# Designing a minibinder for hypoxanthine phosphoribosyltransferase

The target is hypoxanthine phosphoribosyltransferase from Bacteroidales.

Target sequence: MKENVIKLHDKKFKVMIPAAKIEEAVAAVAAKINEDYREKRNPLFLGVLNGSFMFMSDLLKKIDFNCEISFVKLSSYCGTSSSGDVKCLIGLGNNIEGRDVIIVEDIVDTGASIEHMVEELKTKKPASIRVCTLFFKPKAYQRQIPIDYPAMHIGNEFIVGYGLDYDQLGRNYKDVYVVTE

Starting binder: GEEEEIRERQEKEMLEDFEYPLTVALQRGWTRALMNQLFRALERNVAENDYSPEFVAKFEALIERFRALI

Predicted starting complex, target first:
């Protein structure tokens, strides 16, 4: 078992969600995805870098159908010019026209990022888009896009671990920690 | 100038963002087939975006390094 308290930069964190509970939640989400997609032709899992990758890695081990993976990053700077507050997807190289796409996120808070991503992907005419997230904050959520596969709900906690970082540190821990001071 | 510094910082961050999934996948024992799929996904990203020649060279070295580990 990892330490109960860790320090990252100027803050201390304690275990909030142990790895065993994360595994249970990931398994439950994987089971739902398997049921919904088993008969689909080669769905695409689209991971949002970098926070989602730990979750995506464990999720994929439990997927029982043929699929492809890809990754994107949301950026305020698109190519050679800045677009101010407009975000763009960097890294979608796959042709997704007519494909079943599953977005994999680490956390959905207000939904601004996921709404932008879904709107951008829709312009490429996929057959379907569904959203899978490790953490969902239902009280903070302000959008109409459904969150199809939330593994766990959280409140307003500031959390790290399992791919989530505080200023570049903490992604490597297998448990999820919440800030204490 | 300032624009070149921003581009250099963004590309450094993107290279680190690409190395993280490679490191995690290797540590978690992804099969050669899954690692190859990850390589292809990242290679498509680089090929379809307008990164500097310096970034592309560093990216290719990164991929070659991880290919040697599997």
């Amino acid at each position: 078992m990892k330490e109960n308290v860790i320090k990252l930069h100027d803050k201390k964190f304690k275990v909030m969600i142990p790895a065993a509970k994360i595994e249970e939640a990931v398994a439950a989400v994987a089971a739902k995805i398997n049921e919904d997609y088993r008969e689909k032709r080669n769905p695409l899992f689209l991971g949002v870098l970098n926070g989602s990758f730990m979750f995506m890695s464990d999720l994929l081990k439990k997927i029982d159908f043929n699929c492809e993976i890809s990754f994107v990053k949301l950026s305020s700077y698109c190519g050679t010019s800045s677009s101010g507050d407009v975000k763009c997807l960097i890294g979608l190289g796959n042709n997704i026209e007519g494909r079943d796409v599953i977005i994999v996120e680490d956390i959905v808070d207000t939904g601004a990022s996921i709404e932008h991503m879904v709107e951008e992907l829709k312009t490429k005419k996929p057959a379907s888009i569904r959203v899978c997230t490790l953490f969902f904050k239902p009280k903070a959520y302000q959008r109409q896009i459904p969150i199809d596969y939330p593994a766990m709900h959280i409140g307003n906690e500031f959390i790290v671990g399992y791919g989530l970082d505080y200023d570049q540190l903490g992604r490597n821990y297998k448990d999820v920690y919440v800030v204490t001071e | 100038g300032e624009e070149e510094e921003i581009r250099e910082r963004q590309e450094k961050e993107m290279l680190e963002d690409f190395e993280y999934p490679l490191t995690v996948a290797l540590q978690r024992g992804w099969t050669r087939a899954l690692m190859n799929q990850l390589f292809r996904a990242l290679e498509r990203n680089v090929a379809e975006n307008d990164y500097s020649p310096e970034f592309v060279a560093k990216f290719e070295a990164l991929i070659e390094r991880f290919r040697a580990l599997i």

All structures and binding changes described here are computational predictions, not experimental observations.

## 1. L38K

Does the L38K variant gain or lose affinity compared with the starting design?

Prediction: It loses a great deal of affinity. Leu38, in the binder's second helix, rests against the target's Phe71. With lysine there, no reliable bound arrangement emerges, probably because a charge is costly to bury beside an aromatic ring. Leucine stays.

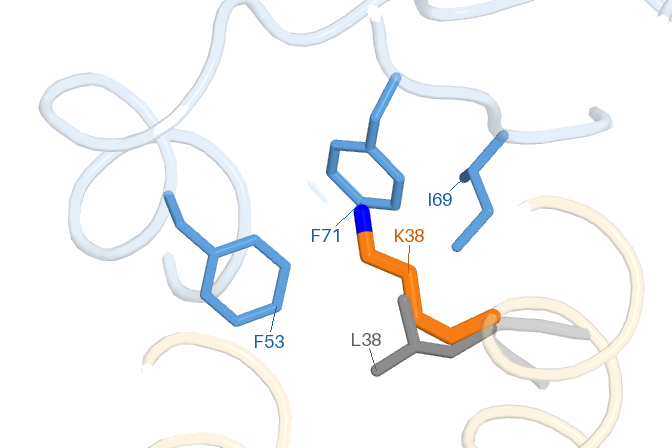
L38K overlaid on the earlier pose near target Phe53, Ile69 and Phe71, with the old side chain gray, the new one orange and target residues blue. Only one of the repeated predictions is pictured each time, with dashes for its possible hydrogen bonds; the text goes by what most predictions agree on, which may be fewer bonds.

## 2. A41G

Is A41G bad news for binding?

Prediction: No, binding rises sharply. Ala41, in the second helix, lies against the target's Ser70 and Phe71, whereas glycine only grazes Ile69 and Ser70. The binder shifts, giving up some contacts, but its Glu13 gains a salt bridge to target Lys73 and its Pro21 reaches Phe71. Removing the methyl group may let the helix settle better against this strand. This variant becomes the best design so far.

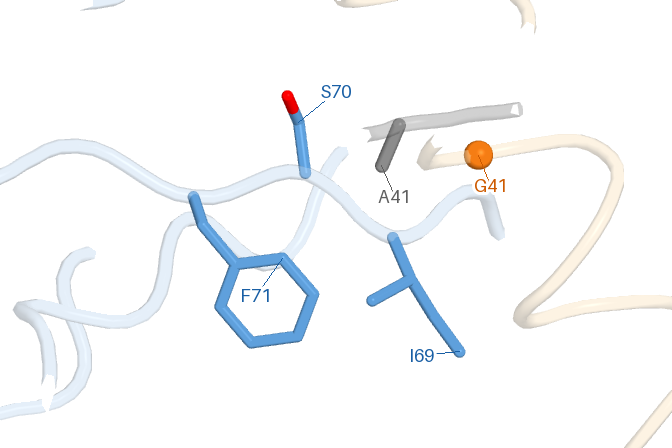
A41G with target Ile69, Ser70 and Phe71.

## 3. N45K

Suppose N45K is added to the best design so far. Does it become a poorer binder?

Prediction: Yes, a much poorer one. Asn45, in the second helix, hydrogen-bonds to the target's Ser70 and the backbone of Phe71 and Gly91. The lysine variant has no dependable pose. A short amide can both donate and accept hydrogen bonds, a role that a long, charged donor probably cannot fill.

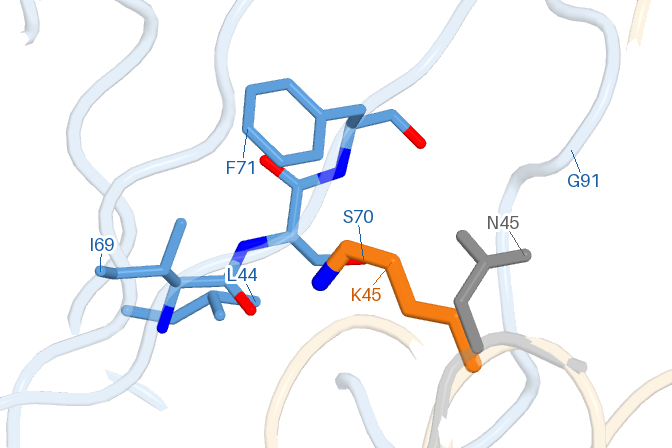
N45K overlaid on the earlier pose near target Ser70, Phe71 and Gly91.

## 4. L38Q

Is binding enhanced by the L38Q variant?

Prediction: No, it is greatly diminished. Glutamine touches the target's Phe53 instead of Phe71, and the salt bridge from binder Glu13 to target Lys73 disappears. Even an uncharged polar group seems a poor substitute for leucine on this oily patch.

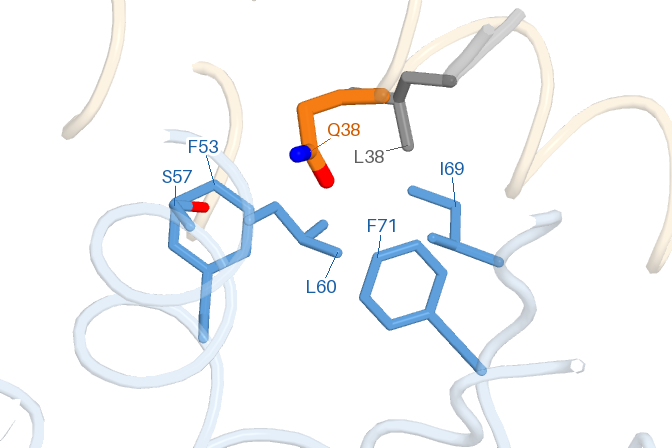
L38Q with target Phe53, Ile69 and Phe71.

## 5. R44A

Would R44A count as an affinity-maturing mutation?

Prediction: No, it erodes affinity. Arg44, in the second helix, forms a salt bridge with the target's Glu68, while alanine makes no lasting contact. The missing charge pair is the likely cause.

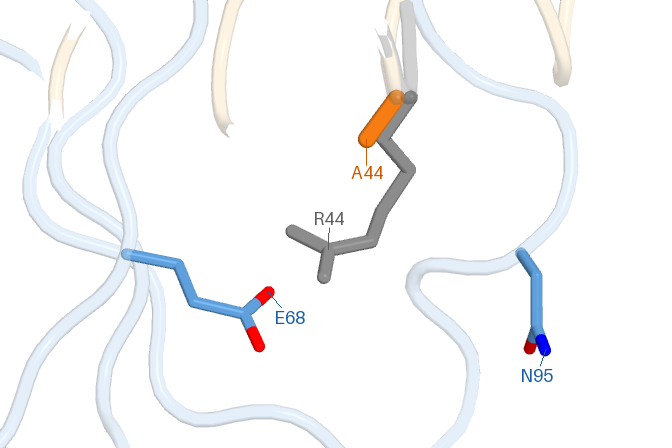
R44A with target Glu68 and Asn95.

## 6. F18H

What happens to binding when the binder carries F18H?

Prediction: Binding probably deteriorates badly. Phe18, in the first helix, leans on the target's Leu49, but histidine only brushes Leu49 and Phe71. Binder Asn45 also loses its hydrogen bonds to target Ser70 and Phe71. The smaller, more polar ring appears to fill this hydrophobic site poorly.

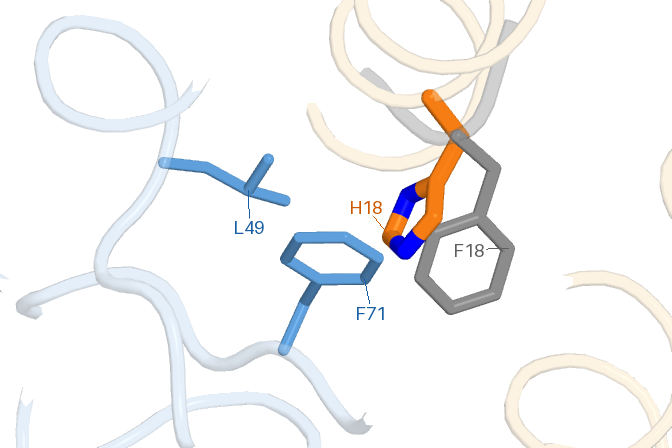
F18H with target Leu49 and Phe71.

## 7. L38Y

Explain whether the L38Y variant gains or loses affinity compared with the best design so far.

Prediction: It loses affinity by a wide margin. Tyrosine keeps leucine's contact with target Phe71 and adds Phe53 and Ile69. However, binder Pro21 comes away from Leu49 and Phe71, and binder Ala25 from Phe53, suggesting that the ring crowds out its neighbours. Together, the substitutions at position 38 point to a need for a nonpolar side chain of moderate size.

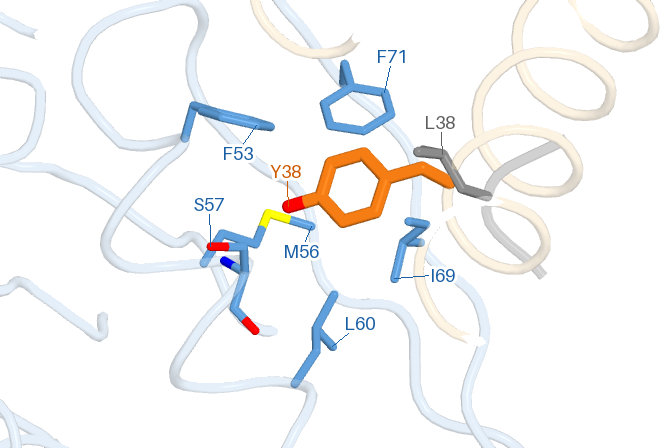
L38Y with target Phe53, Ile69 and Phe71.

## 8. E13R

Does E13R spell trouble for binding?

Prediction: Yes, binding suffers heavily. Glu13, in the first helix, forms a salt bridge with the target's Lys73, which arginine hardly reaches. Reversing the charge plausibly turns attraction into repulsion, and binder Trp30 and Asn45 each lose a hydrogen bond as well.

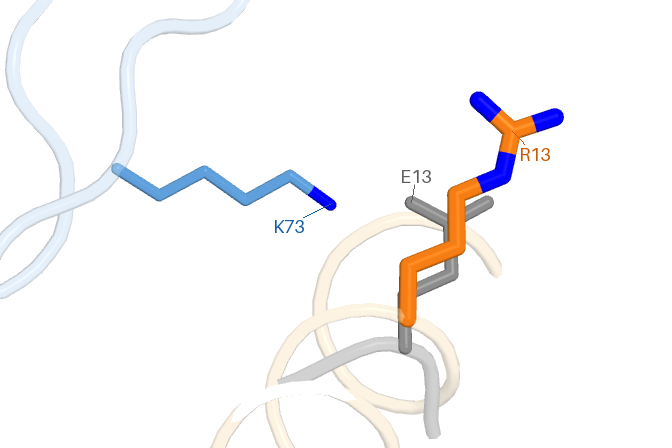
E13R with target Lys73.

## 9. N49H

If N49H is present, does the design become a poorer binder?

Prediction: Yes, a far poorer one. The binder's Asn49, in a loop after the second helix, hydrogen-bonds to the backbone of target Gly91. Histidine keeps the touch but loses the bond, and binder Asn45 lets go of target Ser70 and Phe71. The bulkier ring may upset the geometry both asparagines need.

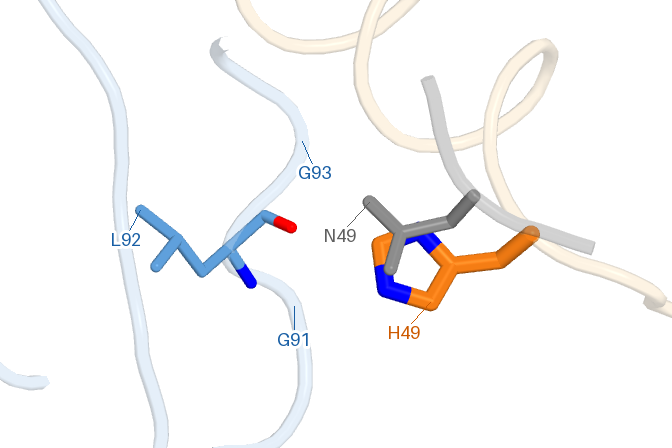
N49H with target Gly91, Leu92 and Gly93.

## 10. P21Y

Does the P21Y variant enhance binding?

Prediction: No, it diminishes binding severely. Pro21, in the first helix, nestles among the target's Leu49, Phe53 and Phe71. Tyrosine retains only the phenylalanines, while binder Glu13 and Asp17 lose contacts with target Lys73 and binder Tyr20 leaves target Asn50. The ring is probably too large to let the helix lie close.

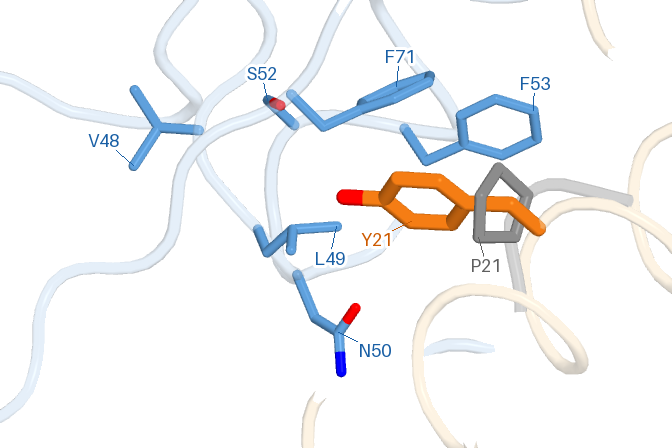
P21Y with target Leu49, Asn50, Phe53 and Phe71.

## 11. Q37R

Is Q37R an affinity-maturing change?

Prediction: No, affinity declines. Gln37, in the second helix, hydrogen-bonds to the backbone of target Cys67 and sits against Ile69. Arginine makes only glancing contact with either. New hydrogen bonds appear elsewhere, but this strand edge seems better served by the shorter, neutral amide.

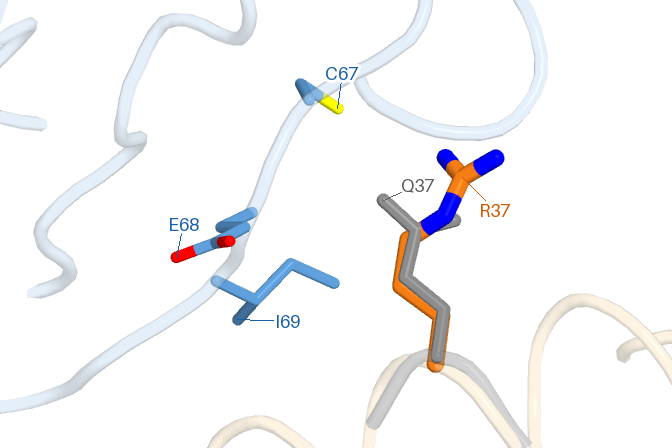
Q37R with target Cys67, Glu68 and Ile69.

## 12. D17G

How does binding respond when the binder carries D17G?

Prediction: Binding probably improves. Asp17, in the first helix, touches the target's Leu49, hydrogen-bonds to Asn50 and forms a salt bridge with Lys73. Glycine merely skims Leu49 and Asn50. Binder Glu13 also trades its salt bridge with Lys73 for simple packing, while binder Gln10 gains packing and a hydrogen bond with target Tyr77. The contacts do not fully explain the gain, though shedding a partly buried charge could help. D17G joins A41G in the best design so far.

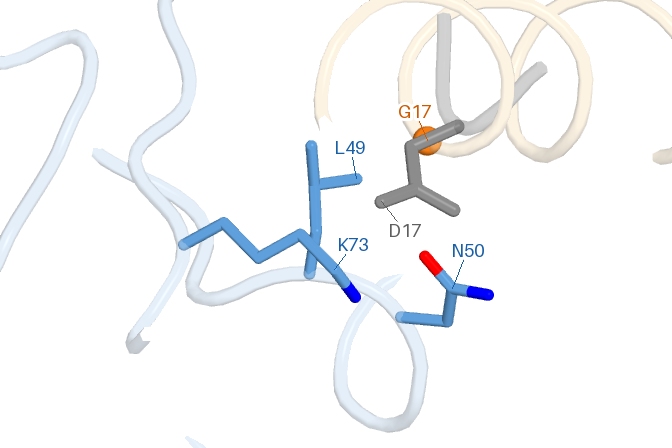
D17G with target Leu49, Asn50 and Lys73.

## 13. M14D

Compared with the best design so far, does the M14D variant gain or lose affinity?

Prediction: It loses affinity steeply. Met14, in the first helix, fits against the target's Leu49, Val72 and Ile90. Aspartate abandons them and only just reaches Lys73. The binder shifts, and its Ile6, Arg9 and Gln10 lose contacts with target Tyr77. A short, charged side chain presumably cannot replace methionine as a hydrophobic anchor.

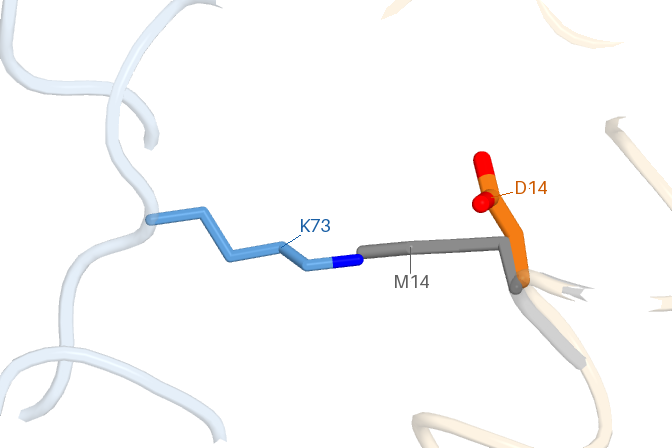
M14D near target Lys73, with the earlier binder overlaid on the new pose.

## 14. E13Q

Is E13Q bad news for the interaction?

Prediction: Yes, binding drops a long way. Binder Glu13 now lies against the target's Lys73, Ser75 and Tyr77 and hydrogen-bonds to Ser75. Glutamine, though similar in shape, holds none of these contacts. Taken with E13R, this suggests that negative charge matters here even without a direct salt bridge.

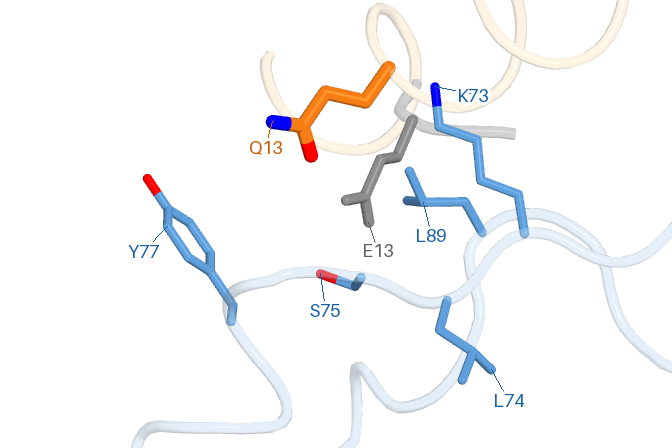
E13Q with target Lys73, Ser75 and Tyr77.

## 15. E48I

Suppose the design carries E48I. Does it bind less well?

Prediction: Yes, much less well. Glu48, at the end of the second helix, hydrogen-bonds to target Asn95 and, through its backbone, to Asn94. Isoleucine only brushes the loop from Leu92 to Asn94, and binder Arg9 and Gln10 leave target Tyr77. This loop seems to favor a polar partner.

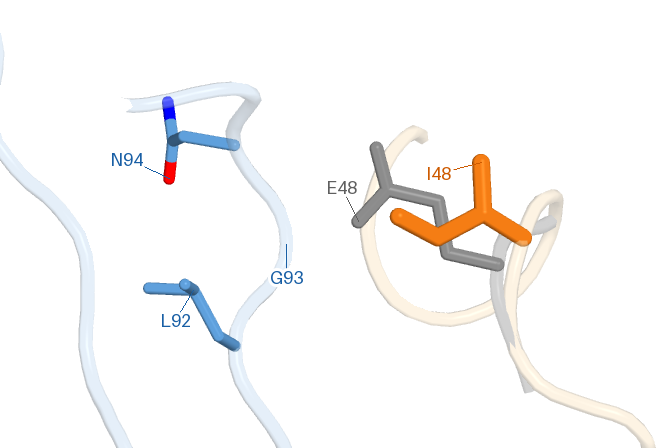
E48I near target Leu92, Gly93 and Asn94, with the earlier binder overlaid on the new pose.

## 16. R44K

Is binding enhanced in the R44K variant?

Prediction: No, it is essentially unaltered. Lysine preserves arginine's salt bridge to target Glu68, although it lies near the like-charged target Arg99. Alongside R44A, this suggests that a positive charge matters more than which residue supplies it. Arginine is kept.

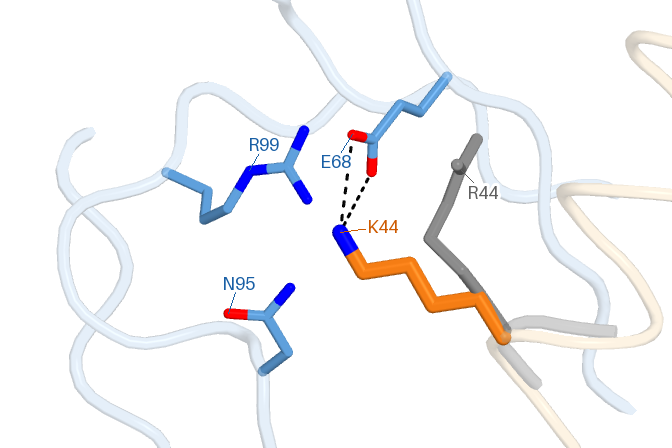
R44K with target Glu68, Asn95 and Arg99.

## 17. P21V

Would P21V be considered an affinity-maturing mutation?

Prediction: Yes, it matures affinity. Valine keeps proline's contacts with target Phe53 and Phe71 but not Leu49. Binder Trp30 gains contact with target Ile69, while binder Tyr20 leaves Phe53 and Glu48 loses its backbone bonds to Asn94. These exchanges give no clear explanation. Valine is compact, unlike tyrosine, and may steady the helix by restoring the backbone NH that proline lacks. The mutation is kept.

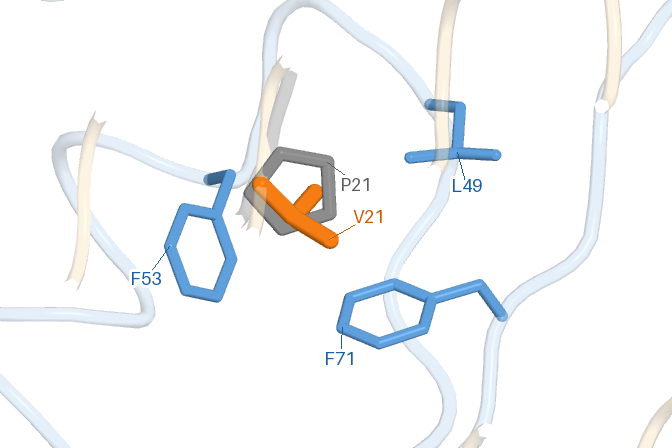
P21V with target Leu49, Phe53 and Phe71.

## What the predictions favor

The best design overall combines A41G, D17G and P21V. It is predicted to bind far better than the starting design, with a confidently modelled interface.

Final binder: GEEEEIRERQEKEMLEGFEYVLTVALQRGWTRALMNQLFRGLERNVAENDYSPEFVAKFEALIERFRALI

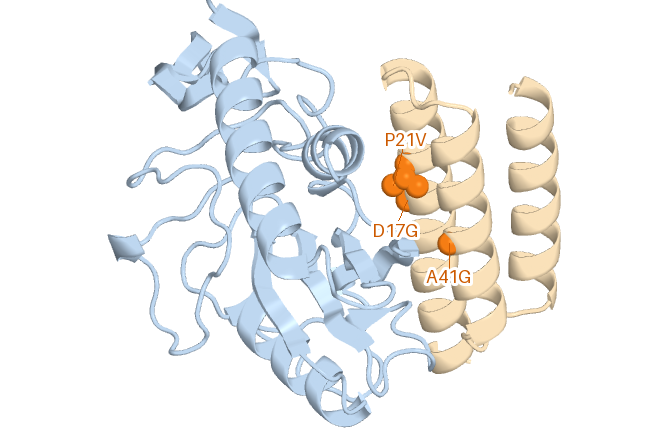
The final complex, with the target pale blue, the binder pale orange and side chains that differ from the start as orange spheres.

The predictions favor well-fitted nonpolar side chains over the target's Leu49, Phe53 and Phe71: methionine at binder position 14, phenylalanine at 18, valine at 21 and leucine at 38. Binder Val24, Ala25 and Trp30 also cover Phe53, and Arg28 pairs with target Asp58, though these positions are untested. Glycine is preferred to the original residues at 17 and 41.

Around this core, the target appears to want specific polar partners. These are glutamate at binder position 13 near Lys73 and Ser75, and arginine or lysine at 44 for Glu68. Gln37, Asn45 and Asn49 supply amides that bond to the target's backbone, and Glu48 bonds to its Asn95.

The changes to avoid are polar or charged groups at 14, 18 and 38, bulky rings at 21 and 38, loss of charge at 13 or 44, and replacements that break the hydrogen bonds at 37, 45, 48 and 49.